# Stepwise changes to a nanobody against a DUF952 protein

The target was a DUF952 domain-containing protein from Chloroflexota.

Target sequence: MNSKPQKILHVTTSKIWNQFQSLPFYETESLKNEGFIHNCTKGQLLNVIGRHFSSHQALILLEIETAKLKSPLLMEESYPNDWYPHIYGRLNKDAITRVIPIEADSFGSFILPDNL

Starting nanobody, numbered sequentially along the chain: QVQLQESGGGLVQAGGSLRLSCAASGNISNIGLMGWYRQAPGKERELVAGINRSGIEAYADSVKGRFTISRDNAKNTVYLQMNSLKPEDTAVYYCAVGQRDERNPGSYILYWGQGTQVTVSS

The predicted pose of the binder on its target:
Amino acid sequence: MNSKPQKILHVTTSKIWNQFQSLPFYETESLKNEGFIHNCTKGQLLNVIGRHFSSHQALILLEIETAKLKSPLLMEESYPNDWYPHIYGRLNKDAITRVIPIEADSFGSFILPDNL
Amino acid sequence: QVQLQESGGGLVQAGGSLRLSCAASGNISNIGLMGWYRQAPGKERELVAGINRSGIEAYADSVKGRFTISRDNAKNTVYLQMNSLKPEDTAVYYCAVGQRDERNPGSYILYWGQGTQVTVSS
Repeated sequence: MNSKPQKILHVTTSKIWNQFQSLPFYETESLKNEGFIHNCTKGQLLNVIGRHFSSHQALILLEIETAKLKSPLLMEESYPNDWYPHIYGRLNKDAITRVIPIEADSFGSFILPDNL
Repeated sequence: QVQLQESGGGLVQAGGSLRLSCAASGNISNIGLMGWYRQAPGKERELVAGINRSGIEAYADSVKGRFTISRDNAKNTVYLQMNSLKPEDTAVYYCAVGQRDERNPGSYILYWGQGTQVTVSS
């Protein structure tokens, strides 16, 4: 389904996030290379971590309220019947409602906050 | 593969108008955003305007209110109407489309036109 969710998540690292510490926006290399910033819903999060971040011990989640975005949000079918939220432009920081550090346990599994 | 053919660039006086068009052909399945980027000498390529399959439009702040993107689905063609042109709009304008990459699920491939020069004289 391509309906617009109220909240979405972006997975990043502290190294990347800190590059934008003094700026009113956030962006990724995918904005240049693919045209958009990759995001996911809560239910897609562990799949995203497993596909793209399996070697990381610590990550940052950005919780985003989609109604506050200044760039277009488009739900696109990245996998058959699996629609992912793509931000076509810079992410304005005032759309970010939480910045959530997460860590892998000793088995490499990420423990997600209860209040996602 | 998606092939893109741009047209409509040229030289125009400040305050004038141009209309760019871009026809897509080849394997046009799974196309998401169609749009226009521009690159001025010594600058990075930037999104000017885009329109997705659902008809949602995006514009760079510098062109809002002056440029209008539209799409003709029967012709697989995207248009950029550029009004109130300024010398700062001088750039090579590239048509671009994003297509889902079937060989690398979850990723998109950007396809680019050859570029068309827009020059706005003062």

All structures and effects on binding were predicted by a computer model, and none was measured.

## Step 1: asparagine 52 to tyrosine, glycine 106 to serine

Binder Asn52 in CDR2 rested against target Leu74, while Gly106 in CDR3 grazed target Glu34, His38, Ser78 and Tyr79. The variant ranked worse than the starting design, which remained the current lead. The model could not place it reliably, so contacts could not show which change was responsible.

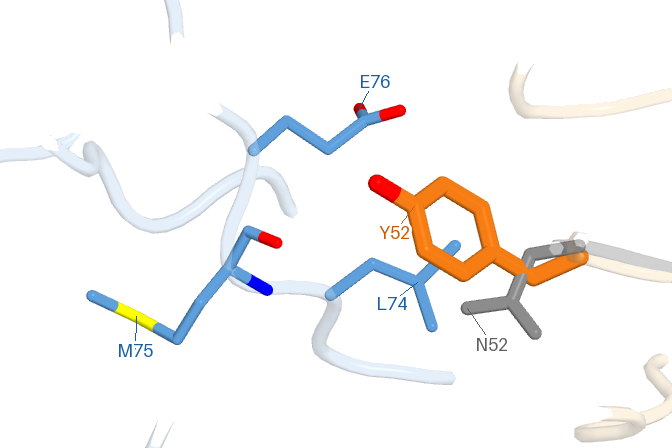
Asparagine 52 to tyrosine, overlaid on the earlier pose, with the old side chain gray, the new one orange and target Leu74, Met75 and Glu76 blue. In every panel, a dashed line is a polar contact in that particular model; the text counts only contacts that most of the models share.

## Step 2: leucine 33 to phenylalanine, serine 107 to glycine

In CDR1, Leu33 lay against target Leu74 and Tyr88, and in CDR3, Ser107 brushed target Glu34. Predicted affinity increased, and both changes were carried forward.

Phe33 kept the same partners, and its larger ring may have covered this hydrophobic patch more fully, although its effect was not isolated. Gly107 made only faint contacts. Binder Tyr108 gained a hydrogen bond to target Glu76 but left target His86, and binder Pro105 lost its backbone hydrogen bond to target Tyr79.

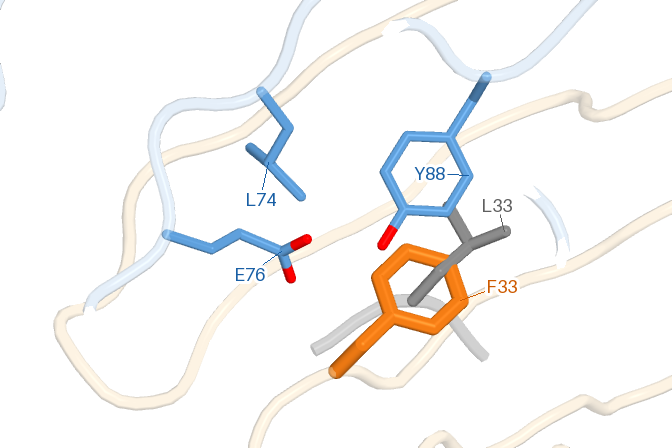
Leucine 33 to phenylalanine, with target Leu74, Glu76 and Tyr88.

## Step 3: proline 105 to isoleucine

Pro105 in CDR3 sat against target Tyr79. With isoleucine there, the design ranked far worse than the current lead and was dropped. No dependable complex was predicted. Since isoleucine is also hydrophobic, proline probably contributed through its ring shape or its restraint of the loop backbone.

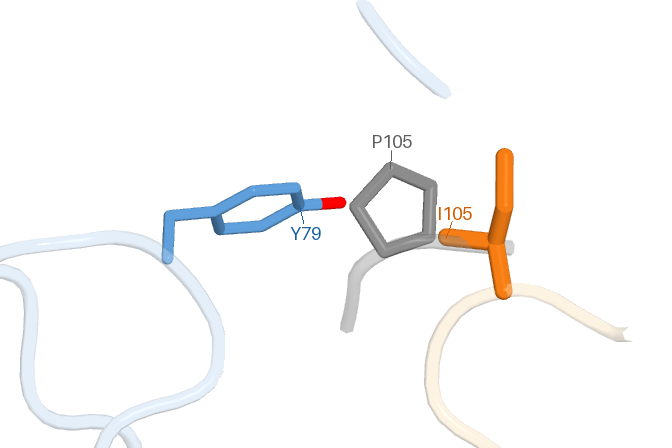
Proline 105 to isoleucine, beside target Tyr79.

## Step 4: aspartate 101 to serine, glycine 107 to serine

Within CDR3, Asp101 had no consistent target contact, and Gly107 skimmed target Glu34, Phe36 and His38. By the model, the variant was more likely to bind, and it became the current lead.

Ser101 found no steady partner either, and the restored Ser107 only brushed target Glu34, so the contacts did not explain the gain. Removing a negative charge may have suited a target site bearing several glutamates.

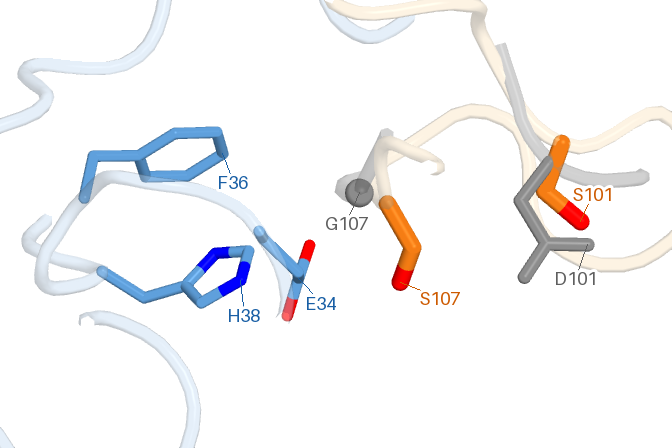
Glycine 107 to serine and aspartate 101 to serine, with target Glu34, Phe36 and His38.

## Step 5: serine 54 to aspartate

Ser54 in CDR2 made only glancing contact with target Trp83. The change raised predicted affinity and was kept. Asp54 packed against that tryptophan and hydrogen-bonded to target Asn2, while binder Tyr108 gained contact with target Glu77. The longer side chain, a good hydrogen-bond acceptor, plausibly reached partners that serine could not.

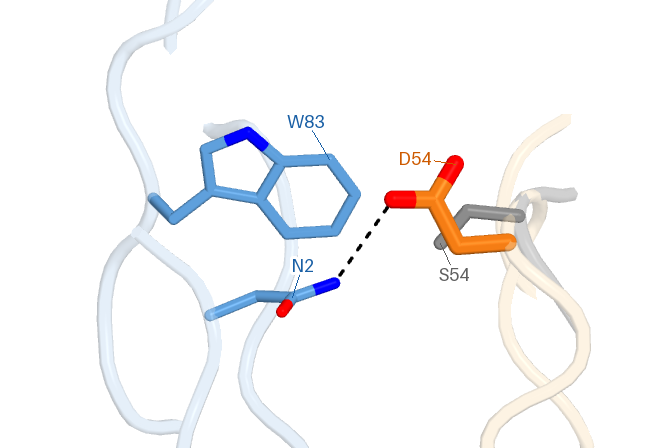
Serine 54 to aspartate, with target Asn2 and Trp83.

## Step 6: glycine 98 to asparagine

Gly98, near the base of CDR3, had no stable contact with the target. The asparagine variant ranked better and took over as the current lead.

Asn98 hydrogen-bonded to target Tyr88 and the backbone of target Glu34. An amide can both donate and accept hydrogen bonds, which probably let it bridge the two. Elsewhere, binder Ile56 met target Leu74, binder Tyr108 met target Glu34, and binder Arg100 bonded to the backbone of target Glu77. In exchange, binder Leu47 left target Tyr88, binder Asn52 lost its bond to the target's Met75 backbone, and binder Arg53 lost a salt bridge with target Glu77.

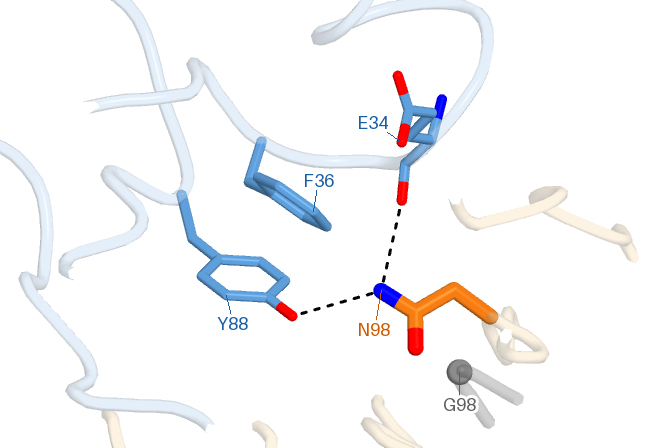
Glycine 98 to asparagine, with target Glu34, Phe36 and Tyr88.

## Step 7: phenylalanine 33 to glycine

The ring of binder Phe33 covered target Leu74 and Tyr88. Predicted affinity decreased sharply without it, and the change was rejected. The model found no convincing binding arrangement, consistent with a need for a substantial hydrophobic side chain here, although added backbone flexibility may also have mattered.

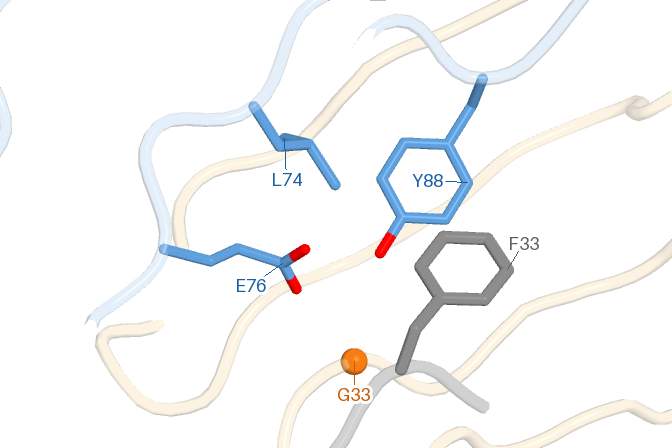
Phenylalanine 33 to glycine, with target Leu74, Glu76 and Tyr88.

## Step 8: glycine 106 to alanine, leucine 110 to glutamate

In CDR3, Gly106 and Leu110 formed backbone-to-backbone hydrogen bonds with target Ser78 and Asn33, respectively, and Leu110 also leaned on target Glu34 and Gly35. The pair ranked far worse and was discarded. Its placement was uncertain. A new carboxylate beside target Glu34 could have been repelled, but the two changes were not separated.

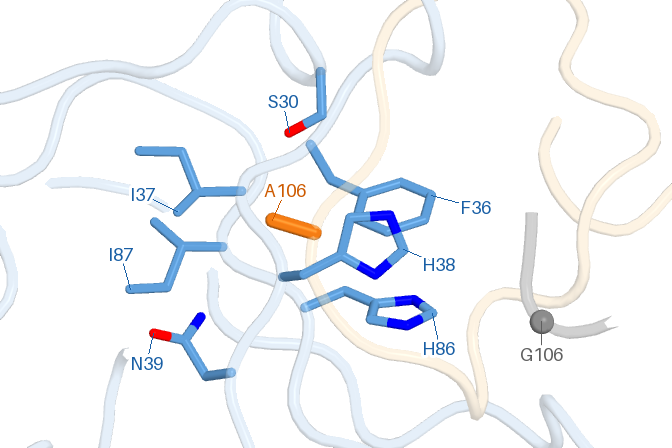
Glycine 106 to alanine, overlaid on the earlier pose, with target residues including Phe36, His38 and His86.

## Step 9: phenylalanine 33 to tyrosine, aspartate 54 to lysine

Binder Phe33 contacted target Leu74 and Tyr88, whereas binder Asp54 by now only grazed target Met75 and Trp83. The model rated the variant much less likely to bind, and the current lead stood.

Tyr33 kept both partners and Lys54 lay against target Trp83, but binder Arg100, Gly106 and Tyr108 lost their hydrogen bonds to the target backbone at Glu77 and Ser78. Either a hydroxyl on the hydrophobic patch or the charge reversal might have shifted the binder.

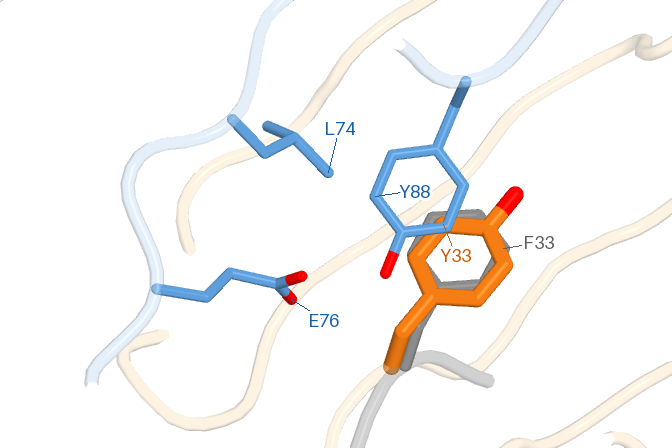
Phenylalanine 33 to tyrosine, with target Leu74, Glu76 and Tyr88.

## Step 10: glycine 106 to glutamine

Binder Gly106 paired with the backbone of target Ser78. Predicted affinity was essentially unchanged, and glycine was retained.

Gln106 hydrogen-bonded to target Arg51 and His52 and touched target Ser78, Tyr79 and Tyr84. However, the backbone pairing disappeared, as did the bond from binder Tyr108 to target Glu77. Gains and losses may have cancelled, and the position evidently had room for a side chain.

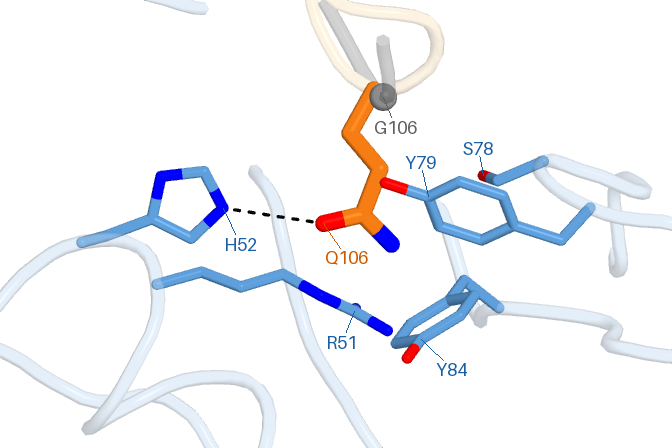
Glycine 106 to glutamine, with target Arg51, His52, Ser78, Tyr79 and Tyr84.

## Step 11: arginine 100 to leucine, leucine 110 to valine

In CDR3, Arg100 bonded to the backbone of target Glu77, and Leu110 lay along target Asn33, Glu34 and Gly35. This design ranked worse and was set aside.

Leu100 merely brushed target Ser78. Val110 kept the backbone bond but packed against target Asn33 and Glu34, no longer reaching Gly35. Binder Pro105 lost its packing with target Tyr79, and binder Gly106 its bond to target Ser78, suggesting that one or both changes reseated the loop.

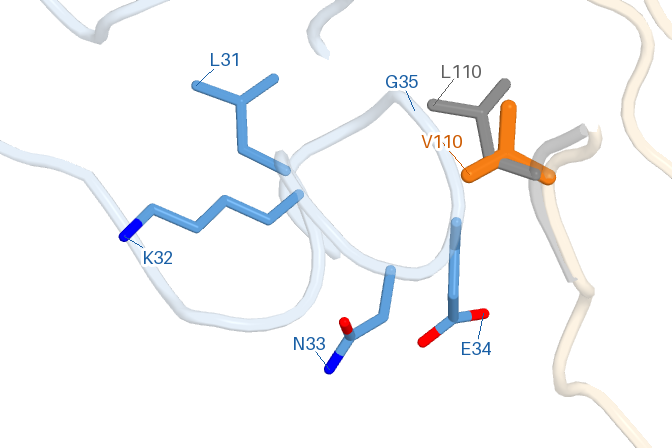
Leucine 110 to valine, with target Leu31 through Gly35.

## Step 12: tyrosine 108 to alanine, isoleucine 109 to methionine

Tyr108 in CDR3 packed against target Glu34, Phe36 and His86, with hydrogen bonds to target Glu34 and Glu77. Its neighbour Ile109 scarcely reached target Asn33. The variant ranked about level with the current lead and was not adopted.

Ala108 kept only its backbone bond and packing with target Glu34, Met109 stayed peripheral, and binder Gly106 lost its bond to target Ser78. These losses did not explain the level result. The ring may have mattered less than its contacts implied, or methionine may have compensated.

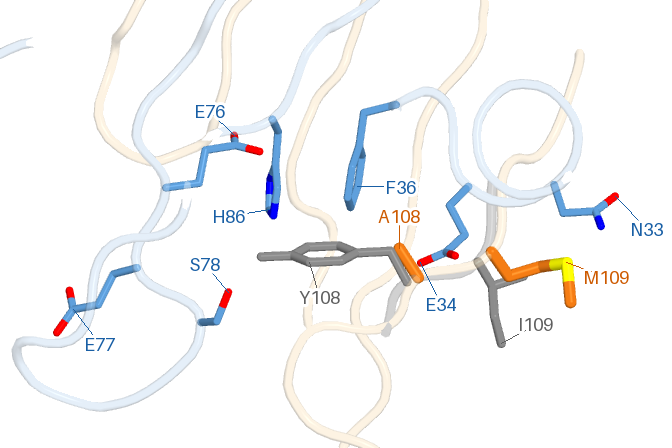
Tyrosine 108 to alanine and isoleucine 109 to methionine, with target residues including Asn33, Glu34, Phe36, Glu77 and His86.

## Step 13: aspartate 54 to tyrosine, alanine 58 to tryptophan

In CDR2, Asp54 lightly touched target Met75 and Trp83, and Ala58 rested on target Pro72. Predicted affinity decreased, so neither change was kept.

Tyr54 bonded to target Glu77 and packed against target Trp83, while Trp58 stayed on target Pro72. Binder Tyr108 lost its bond to the target's Glu77 backbone. Extra bulk at either position may have disturbed the fit despite the new contacts.

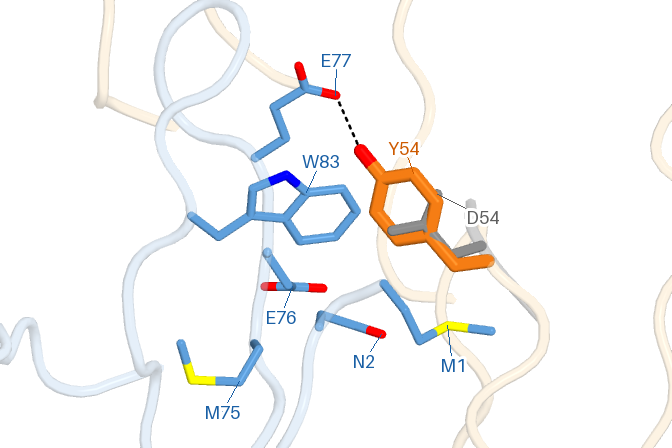
Aspartate 54 to tyrosine, with target residues including Asn2, Met75, Glu77 and Trp83.

## Step 14: asparagine 98 to valine, glycine 106 to serine

Binder Asn98 bridged target Glu34 and Tyr88, and binder Gly106 bonded to target Ser78. A large decrease in predicted affinity left the current lead in place.

Val98 touched target Phe36, and Ser106 bonded to target His52. Binder Tyr108 switched its hydrogen bond from target Glu77 to Ser78 and met target His38. Valine's nonpolar side chain could not replace the amide bridge, a plausible cause, although serine may have contributed, having also appeared in step 1.

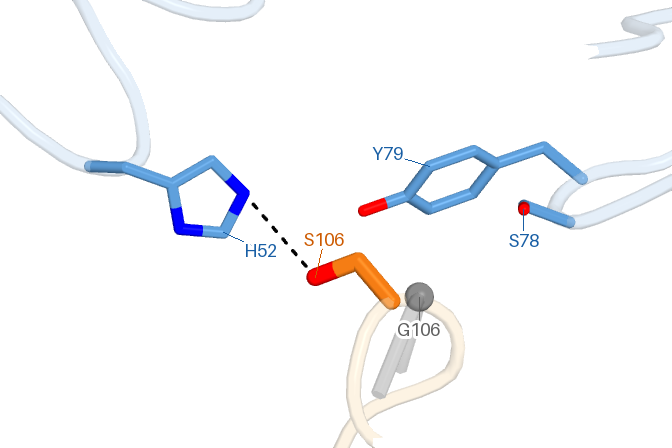
Glycine 106 to serine, with target His52, Ser78 and Tyr79.

## Step 15: asparagine 52 to histidine, leucine 110 to histidine

Binder Asn52 contacted target Leu74 and hydrogen-bonded to target Glu76, while binder Leu110 ran along target Asn33 to Gly35. The variant was far less likely to bind, by the model, and was abandoned.

His52 only skimmed target Met75, Glu76 and Trp83. His110 packed against target Glu34 and bonded to its backbone, but lost the pairing with target Asn33. Binder Tyr108 traded its packing with target Glu34 for a bond to target Ser78, and binder Leu47 regained target Tyr88. Either rigid ring may have fitted poorly where the earlier residue had made close contacts.

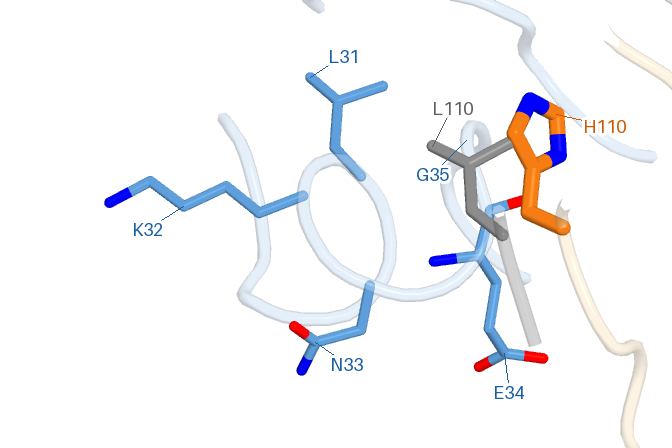
Leucine 110 to histidine, with target Leu31 through Gly35.

## Step 16: arginine 100 to valine

Binder Arg100 donated a hydrogen bond to the backbone of target Glu77. With valine, the ranking stayed about the same, and arginine was retained.

Val100 had no steady partner, and binder Pro105, Gly106 and Tyr108 lost contacts along target Glu77 to Tyr79. The contacts did not account for this tolerance, but it suggested that arginine was dispensable and that losing its bond did not alone explain step 11.

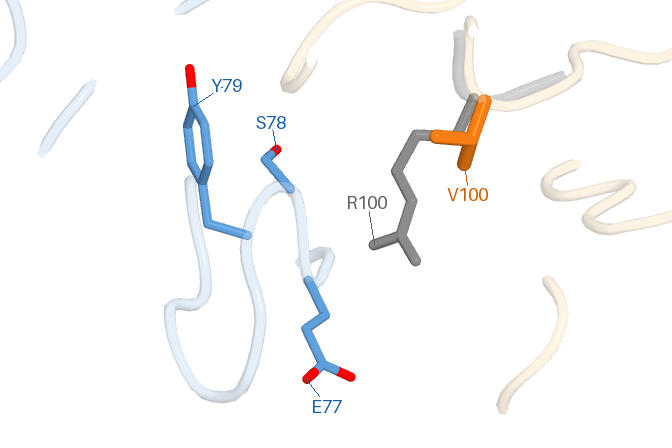
Arginine 100 to valine, with target Glu77, Ser78 and Tyr79.

## The resulting design and the target's preferences

The best design came from step 6 and ranked far better than the start, with a confidently predicted interface. It carried leucine 33 to phenylalanine, serine 54 to aspartate, glycine 98 to asparagine and aspartate 101 to serine.

Final sequence: QVQLQESGGGLVQAGGSLRLSCAASGNISNIGFMGWYRQAPGKERELVAGINRDGIEAYADSVKGRFTISRDNAKNTVYLQMNSLKPEDTAVYYCAVNQRSERNPGSYILYWGQGTQVTVSS

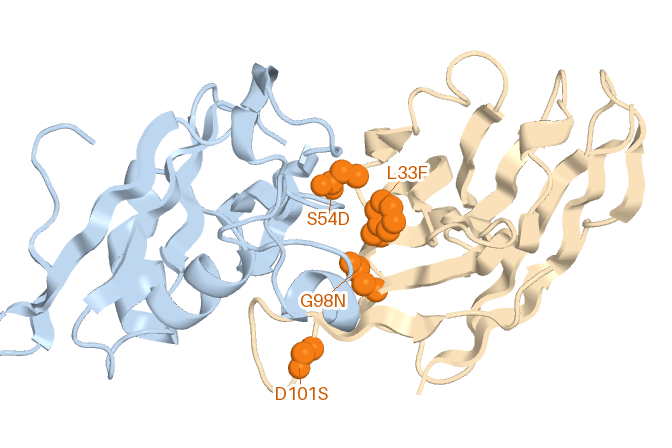
The whole final complex, with the target pale blue, the binder pale orange and side chains that differ from the start as orange spheres.

The predictions favored hydrophobic cover of target Leu74 and Tyr88 by binder Phe33, an amide at binder position 98 linking target Glu34 and Tyr88, and binder Pro105 against target Tyr79. They also favored aspartate at binder position 54. On evidence from paired changes only, they preferred a binder with asparagine at 52, a small residue at 58, serine at 101 and leucine at 110. Binder Glu44, Leu47 and Ile56 contacted target Arg90, Pro72 and Leu74, respectively, but were never varied.

The clearest binder changes to avoid were glycine at 33 and isoleucine at 105, while designs with rings at 52 or replacements of Leu110 also ranked worse. Binder positions 100, 106 and 108 each tolerated at least one substitution, and additional contacts alone did not reliably increase predicted affinity.